The surface we are looking at is mostly helix, bordered by loops, with exposed leucines and a methionine offering a hydrophobic footing and arginines adding positive charge. It belongs to an anti-sigma factor antagonist from Streptomyces, and the binder covering it is an antibody Fv. The structures are modeled and the effects on binding are estimated from them, with nothing tested by experiment.

Here is the target: MSTNDEQGWLRVTQTCRSGVTVITVRGEIDHDTAGPLRLALSAAGDEAVPRVVVDLSGVTFMDSSGLNTFLTAYARFSEAGGWLRLAGPQGSPLRTLRLLGMATVLRCSATVDEALAE

And here is the starting antibody: VH: EVQLVQSGAEVKKPGESLKISCKGSGYTFTDFGMGWVRQMPGKGLEWMGDIFPEPLFATYSEKFKVQVTISADKSISTAYLQWSSLKASDTAMYYCARIGFNLGDDPYAVLDYWGQGTLVTVSS VL: DIVMTQTPLSLSVTPGQPASISCRSSQSLEDEDGDIVFHWYLQKPGQSPQLLIYKVSNRASGVPDRFSGSGSGTDFTLKISRVEAEDVGVYYCSQITAGKITFGQGTKVEIK

Predicted complex (target, then binder):
């Protein structure tokens, strides 16, 4: 269970680009790992009009708790007149978003630069 | 044992409001979605929309988007389908169905358990 | 929206004989990885629909092995190797794409 069977991990960092908060996520998003992401999204949502891009290009796995985290933030930011966009989902995270119709709702783009240009 | 129990049959007049319910038991209500399916007399099945109770998020068929409201109360494990103004053409059987899904390597979603149906009759 | 077309719409079968139901989608149901979210439901007389086959070919719990599903792209088939009296009802195909569900028109299966 040690190095070769390492359980999920998540690293979350953020920057600000042109008034938009860019939250970069790396690793696996699940019930046990999602805390730092929830905190970052909660803090971003404290802005009067939150504008947030979440960079998922480094995310290798996402379950229902990850999806719920994004949907919660999306609803909060939209109510405040802001928005949430996802950038760079790949593999199974992307397939899950597409299956449930969330790729359109959450405004998925291939890159952060594309999400910012919209 | 998973069970979906719907509210009883309704007889209404055009223009009246109505809210029907679907109570889920035997599973963790907030871990699954709940869909609503209409079956007009002698006709097939039509998906109307669905809701995930946590976070509260509803999705609608374009056909039904402005005609009904889908909601849930997670504290009593109950989903709802609601009309503000019924029409005679709303006469139908309405089913709730749980959305089971897998989000692993092979993601899918399916209506795996169904309620007994609620017959709604709207006549002038 | 994706349209699901079933044939035949009605089928009368002698007990013990095979039955086959086709479902065609208006566009391919395969995603870019080749995955397909396509299901079969059975509605027995006077009952709610019940899940029969999920993801093209997987039998739901309690479904006898005389039921089998197959298909890809736009063409899908449900087969019953030996029809029994309890198999009477209306069979619906269904797909989920982009969070939206559509059903076929249904195929009524009767004995004799």
């Amino acid at each position: 269970m040690s190095t070769n069977d390492e359980q999920g991990w998540l690293r979350v960092t953020q920057t600000c680009r042109s008034g938009v908060t860019v939250i970069t996520v790396r690793g696996e998003i699940d019930h046990d790992t999602a805390g730092p992401l929830r905190l970052a999204l909660s803090a971003a949502g404290d802005e009067a009009v939150p504008r947030v891009v979440v960079d998922l290009s480094g995310v290798t796995f996402m379950d229902s708790s990850g999806l719920n985290t994004f949907l919660t933030a999306y609803a909060r930011f939209s109510e405040a007149g802001g928005w949430l966009r996802l950038a760079g989902p790949q593999g199974s995270p992307l397939r899950t978003l597409r299956l449930l119709g969330m790729a359109t709702v959450l405004r998925c783009s291939a890159t952060v630069d594309e999400a910012l240009a919209e | 044992e998973v069970q979906l129990v719907q509210s009883g049959a309704e007889v209404k007049k055009p223009g009246e409001s109505l809210k029907i319910s679907c109570k889920g038991s035997g599973y963790t209500f907030t871990d699954f979605g709940m869909g609503w399916v209409r079956q007009m007399p002698g006709k097939g099945l039509e998906w109307m929309g669905d809701i995930f109770p946590e976070p509260l998020f509803a999705t609608y068929s374009e056909k039904f988007k402005v005609q009904v409201t889908i909601s849930a109360d997670k504290s009593i494990s109950t989903a709802y389908l609601q009309w503000s103004s019924l029409k005679a053409s709303d006469t139908a059987m309405y089913y709730c169905a749980r959305i089971g899904f897998n989000l692993g390597d092979d993601p899918y979603a399916v209506l795996d358990y169904w309620g007994q149906g609620t017959l709604v009759t709207v006549s002038s | 929206d994706i349209v699901m077309t079933q044939t035949p719409l009605s089928l009368s079968v002698t007990p013990g004989q095979p039955a086959s139901i086709s479902c065609r989608s208006s566009q391919s149901l395969e995603d870019e990885d080749g995955d397909i979210v396509f299901h079969w439901y059975l509605q027995k007389p006077g009952q709610s629909p019940q899940l029969l086959i999920y993801k093209v070919s997987n039998r739901a719990s309690g479904v006898p092995d005389r039921f089998s599903g197959s298909g890809s792209g736009t063409d899908f088939t449900l087969k019953i190797s030996r029809v029994e009296a309890e198999d009477v009802g209306v069979y619906y195909c269904s797909q989920i794409t982009a969070g939206k569900i559509t059903f076929g028109q249904g195929t009524k299966v009767e004995i004799k």

Numbering runs sequentially along each chain, without an antibody numbering scheme. Each step mutates the running best and is compared with it.

We begin in CDR-H3, where predicted binding after heavy-chain Leu103Phe is much stronger. The leucine rests against target Asp63, Ser64 and Thr96; the phenylalanine keeps those neighbors and also reaches target Phe61 and Leu67, so the broader ring probably fills this site better. Elsewhere, heavy-chain Phe101 trades target Ser64 for Leu100, and light-chain Ala98 gains a backbone hydrogen bond with target Leu99. We carry this mutation forward.

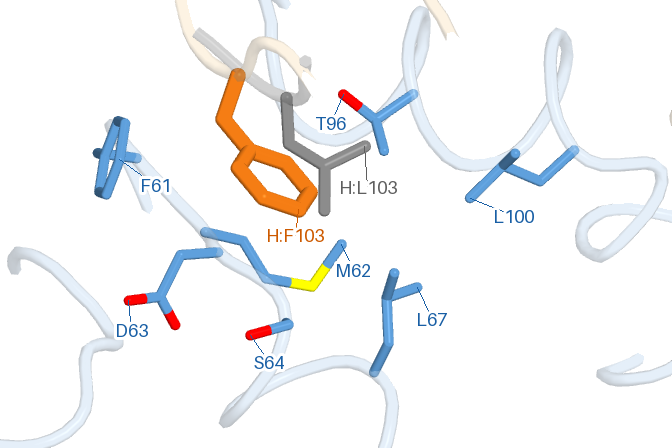
Heavy-chain Leu103Phe, with the old side chain gray, the new one orange, and target residues including Phe61, Leu67 and Thr96 blue. These views use one predicted model apiece and draw its polar contacts as dashes; a bond that most other predictions lack is treated as absent in the text.

Next we assess heavy-chain Phe52Tyr, in CDR-H2, and the binder is predicted to underperform the running best. Either ring lies against target Met102, so the contacts don't explain the loss. Perhaps a hydroxyl is costly in such nonpolar company. Phenylalanine stays.

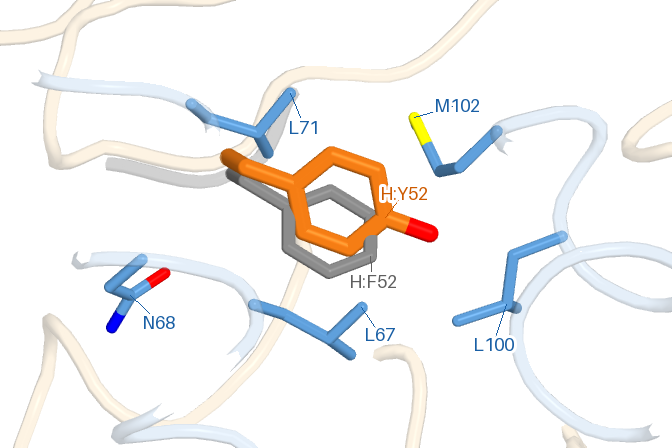
Heavy-chain Phe52Tyr beside target Leu67, Leu71, Leu100 and Met102.

For light-chain Glu32Asp, in CDR-L1, the computed call is roughly unchanged binding. The shorter acid gives up packing against target Arg98 but preserves the salt bridge, suggesting that charge matters more than length here. We keep the glutamate.

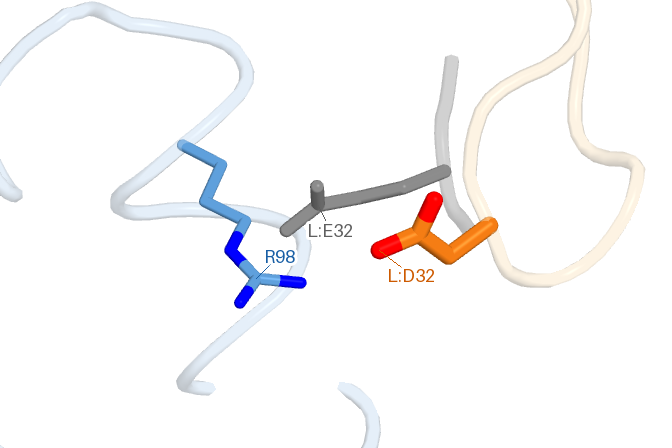
Light-chain Glu32Asp beside target Arg98.

With heavy-chain Asp105Trp and light-chain Asp35Glu in place, predicted binding falls sharply. The tryptophan retains the backbone hydrogen bond to target Arg95 and adds contact with target Thr60 and Phe61, while heavy-chain Phe103 loses target Phe61 and Leu67. On the light chain, the aspartate's salt bridge to target Arg95 dwindles to a glancing contact, and light-chain Ala98 loses its backbone bond. Either mutation could be responsible, and neither is kept.

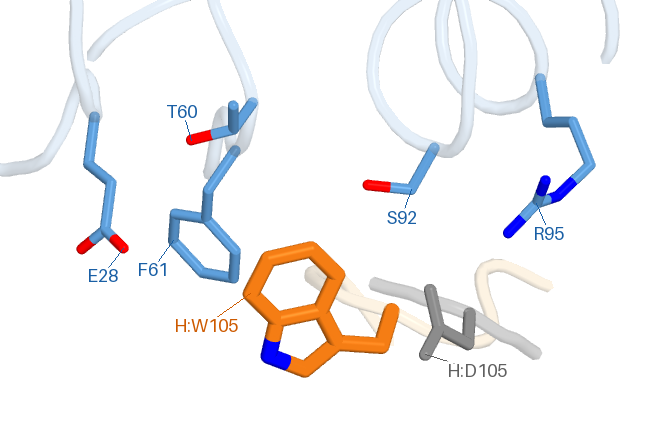
Heavy-chain Asp105Trp with target Thr60, Phe61, Ser92 and Arg95.

Our model estimates that heavy-chain Pro107Met together with light-chain Gly99Val greatly diminishes binding. Beforehand, the proline leans on target Arg95, and the glycine, in CDR-L3, bonds backbone to backbone with target Leu99. Afterward, the antibody cannot be placed reliably on the target, leaving no new contacts to read. Proline and glycine both shape loops, so either replacement might distort one. We drop the pair.

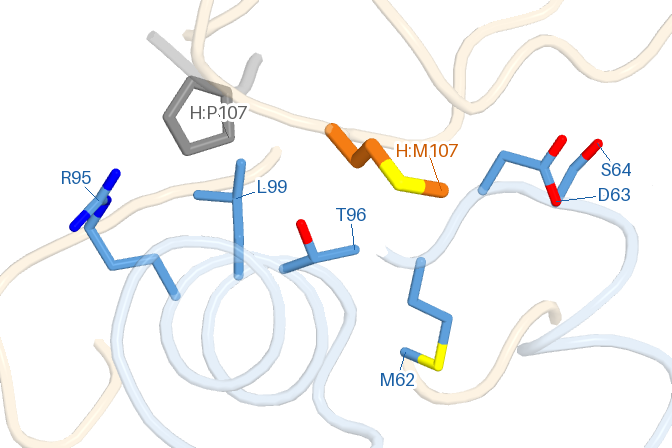
Heavy-chain Pro107Met with target Arg95, Thr96 and Leu99.

Against the running best, heavy-chain Thr30Ala plus light-chain Gly99Ala lowers predicted affinity by a wide margin. Heavy-chain position 30, in CDR-H1, loses its backbone hydrogen bond to target Asn68. Light-chain Ala99 keeps the bond to target Leu99 and even touches target Leu100, but neighboring light-chain Ala98 loses its own bond. The missing hydrogen bonds may outweigh the added packing, though we cannot divide the blame. Both mutations are set aside.

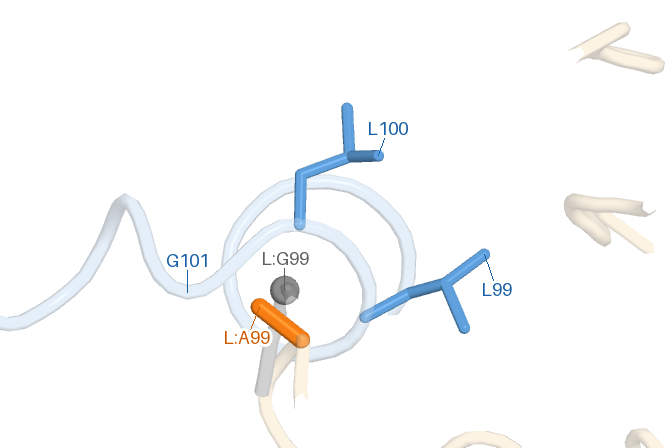
Light-chain Gly99Ala beside target Leu99, Leu100 and Gly101.

Modeled binding after light-chain Gly99Lys, on its own, is far weaker. Where the glycine bonds to the backbone of target Leu99, the lysine variant yields no trustworthy arrangement of the complex. This step isolates the position, and together with the valine and alanine variants it suggests that the loop needs glycine's small size or backbone freedom. Glycine remains.

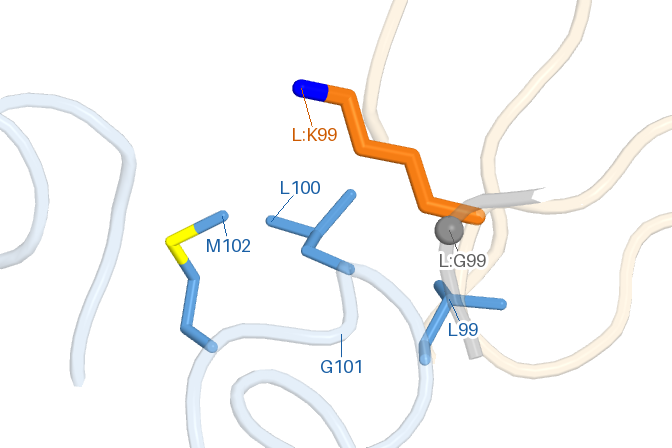
Light-chain Gly99Lys with target Leu99, Leu100, Gly101 and Met102.

When we assess heavy-chain Asp31Leu, the binder is expected to do worse than the running best. The aspartate hydrogen-bonds to target His31, which a leucine side chain cannot do; it merely grazes target Ser64, Ser65 and Asn68. Contacts elsewhere come and go, with heavy-chain Phe103 losing target Phe61. This polar patch seems to prefer a polar partner, and we retain the aspartate.

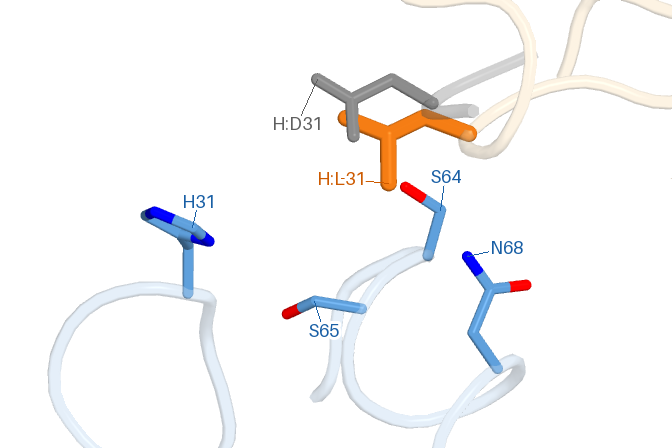
Heavy-chain Asp31Leu among target His31, Ser64, Ser65 and Asn68.

For heavy-chain Phe101Ile, back in CDR-H3, the computed call is improved binding. Both side chains touch target Leu100, and the differences appear around them. Heavy-chain Asp31 gains a hydrogen bond to target Ser64, heavy-chain Phe103 gains a backbone bond to target Ser92, and target Leu67 passes from heavy-chain Phe103 to heavy-chain Phe52. Plausibly, the smaller hydrophobic residue lets the surrounding loops settle. This becomes the running best.

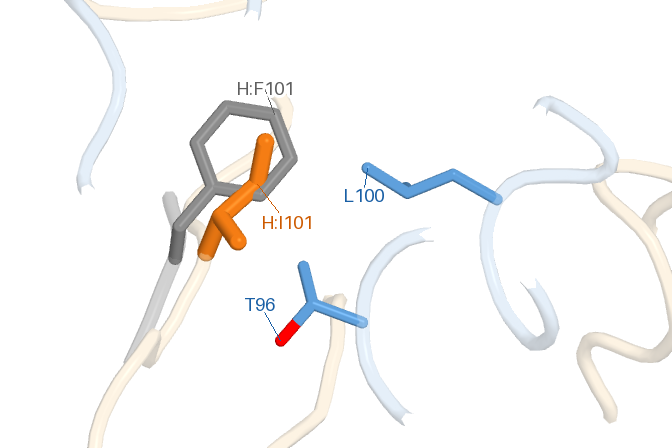
Heavy-chain Phe101Ile beside target Thr96 and Leu100.

With heavy-chain Gly33Met in place, predicted binding stays about level. The glycine has no lasting contact, and the methionine only brushes target Leu100, while heavy-chain Phe52 swaps target Met102 for Leu71. The extra bulk apparently buys little, and we leave it out.

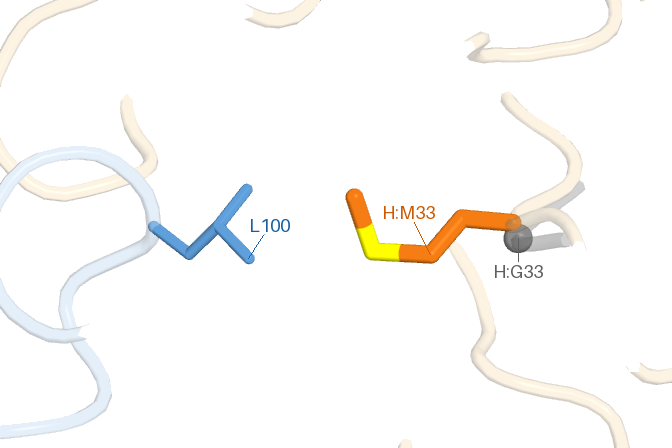
Heavy-chain Gly33Met near target Leu100.

The model estimates that heavy-chain Phe103Thr weakens binding severely. The ring spans target Phe61, Met62, Asp63, Ser64 and Thr96, whereas threonine reaches only Asp63 and loses the backbone bond to target Ser92. Heavy-chain Asp31 and Phe52 shed contacts too, as though the ring helps seat the other loops. We keep the phenylalanine.

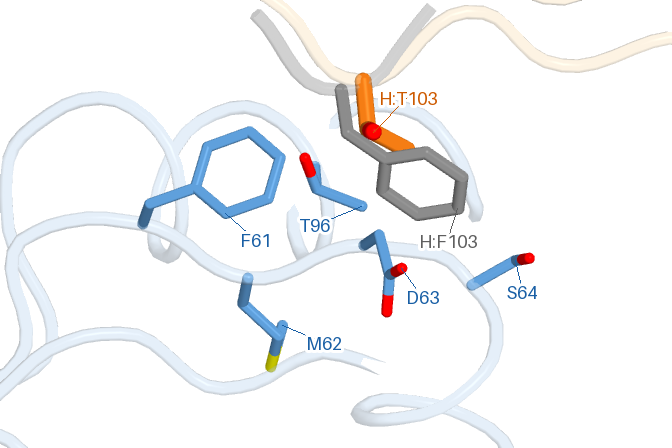
Heavy-chain Phe103Thr with target Phe61, Met62, Asp63, Ser64 and Thr96.

Taking the running best as our baseline, heavy-chain Pro55Ser with heavy-chain Gly100Tyr raises predicted affinity. The serine keeps the proline's contacts with target Leu71 and Thr72 but lets go of Asn68. Heavy-chain position 100 has no persistent target contact as either residue, and target Leu67 returns from heavy-chain Phe52 to heavy-chain Phe103. These contacts offer no clear explanation, although a change in loop shape is possible. Both mutations go forward, and neither can claim the credit alone.

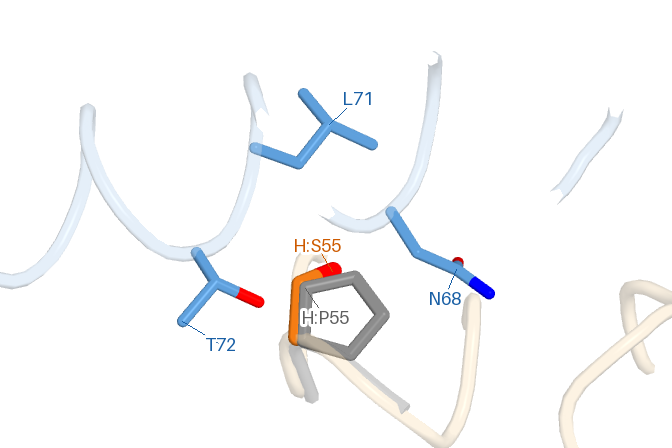
Heavy-chain Pro55Ser beside target Asn68, Leu71 and Thr72.

Binding after heavy-chain Ser55Leu and heavy-chain Phe103Tyr is predicted to be much weaker. The leucine holds target Leu71, leaves Thr72 and picks up Leu67 and Asn68, while the tyrosine loses target Met62, Leu67 and the bond to Ser92. Despite some new contacts elsewhere, heavy-chain Thr30 and Asp31 lose their hydrogen bonds, so added bulk may be displacing CDR-H1. The running best stands.

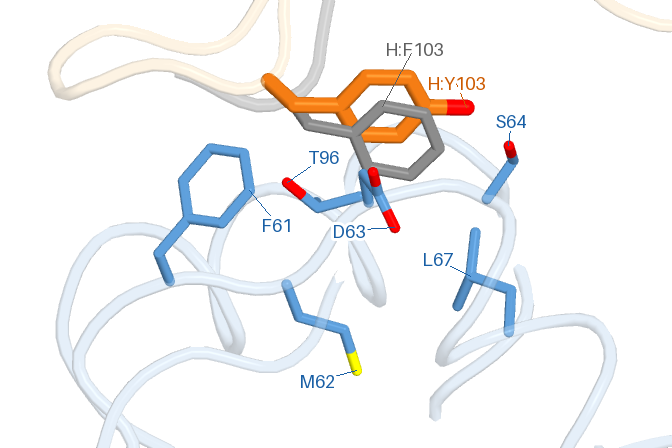
Heavy-chain Phe103Tyr, one mutation of the pair, with target Phe61, Met62, Leu67 and Thr96.

We assess heavy-chain Asp105Tyr, and the modeled binder performs much like the running best. Both residues make the backbone hydrogen bond to target Arg95, which presumably needs no particular side chain. That casts some suspicion on light-chain Asp35Glu in the earlier pair, although tryptophan may bring problems of its own. The aspartate stays.

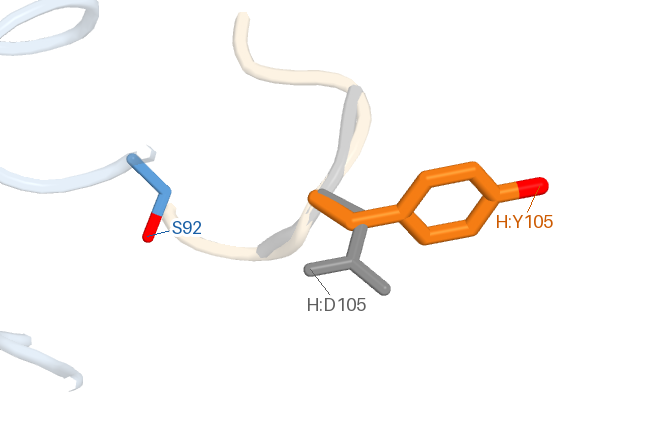
Heavy-chain Asp105Tyr near target Ser92.

For heavy-chain Phe103Tyr alone, the computed call is essentially unchanged binding. The tyrosine preserves the phenylalanine's contacts except target Leu67, which heavy-chain Phe52 takes over. The site appears to accept either ring, so the earlier paired loss more likely comes from heavy-chain Ser55Leu or from the combination. We stay with phenylalanine.

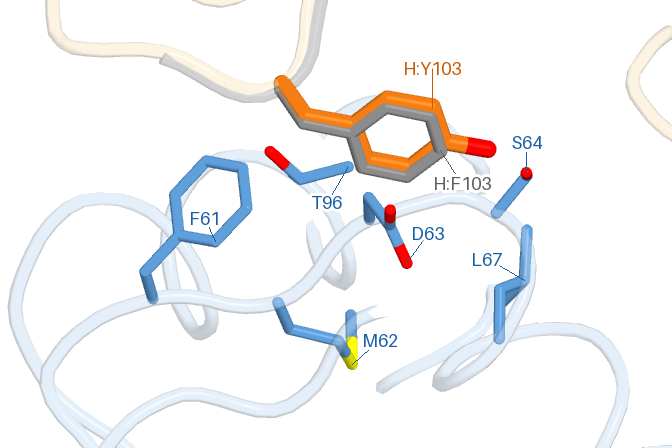
Heavy-chain Phe103Tyr with target Phe61, Met62, Asp63, Ser64, Leu67 and Thr96.

The best design overall therefore carries heavy-chain Pro55Ser, Gly100Tyr, Phe101Ile and Leu103Phe, with the light chain unchanged. It is predicted to bind far better than the start, and its interface is modeled with confidence.

Here is its sequence: VH: EVQLVQSGAEVKKPGESLKISCKGSGYTFTDFGMGWVRQMPGKGLEWMGDIFPESLFATYSEKFKVQVTISADKSISTAYLQWSSLKASDTAMYYCARIYINFGDDPYAVLDYWGQGTLVTVSS VL: DIVMTQTPLSLSVTPGQPASISCRSSQSLEDEDGDIVFHWYLQKPGQSPQLLIYKVSNRASGVPDRFSGSGSGTDFTLKISRVEAEDVGVYYCSQITAGKITFGQGTKVEIK

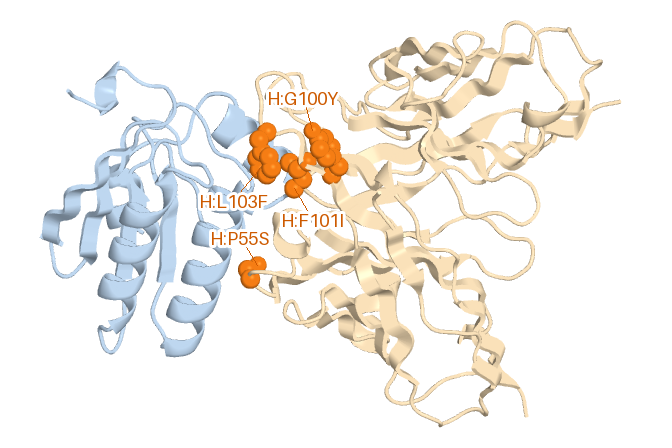
The whole final complex, with the target pale blue, the antibody pale orange, and side chains that differ from the start as orange spheres.

So what does this target want? The predictions favor an aromatic ring, phenylalanine or tyrosine, at heavy-chain 103, against target Phe61 through Ser64 and Thr96; leucine and threonine both fare much worse. At heavy-chain 101, facing target Leu100, they prefer isoleucine to phenylalanine. Heavy-chain Phe52 does better than tyrosine against target Met102, and heavy-chain Phe57, never varied, extends that hydrophobic contact. Serine at heavy-chain 55 is favored in company with tyrosine at heavy-chain 100, while leucine at heavy-chain 55 is suspect.

Around this core, the predictions favor keeping the polar contacts: heavy-chain Asp31 with target His31 and Ser64, probably heavy-chain Thr30 with target Asn68, and the light-chain acids at 32, 33 and 35 with target Arg95 and Arg98. Either acid serves at light-chain 32, but aspartate is the safer choice at light-chain 35. Heavy-chain 105 accepts aspartate or tyrosine, and heavy-chain Pro107, changed only in a pair, is prudent to retain. Finally, the predictions argue against any side chain at light-chain 99, where glycine meets the backbone of target Leu99 and every variant replacing it is expected to bind far more weakly.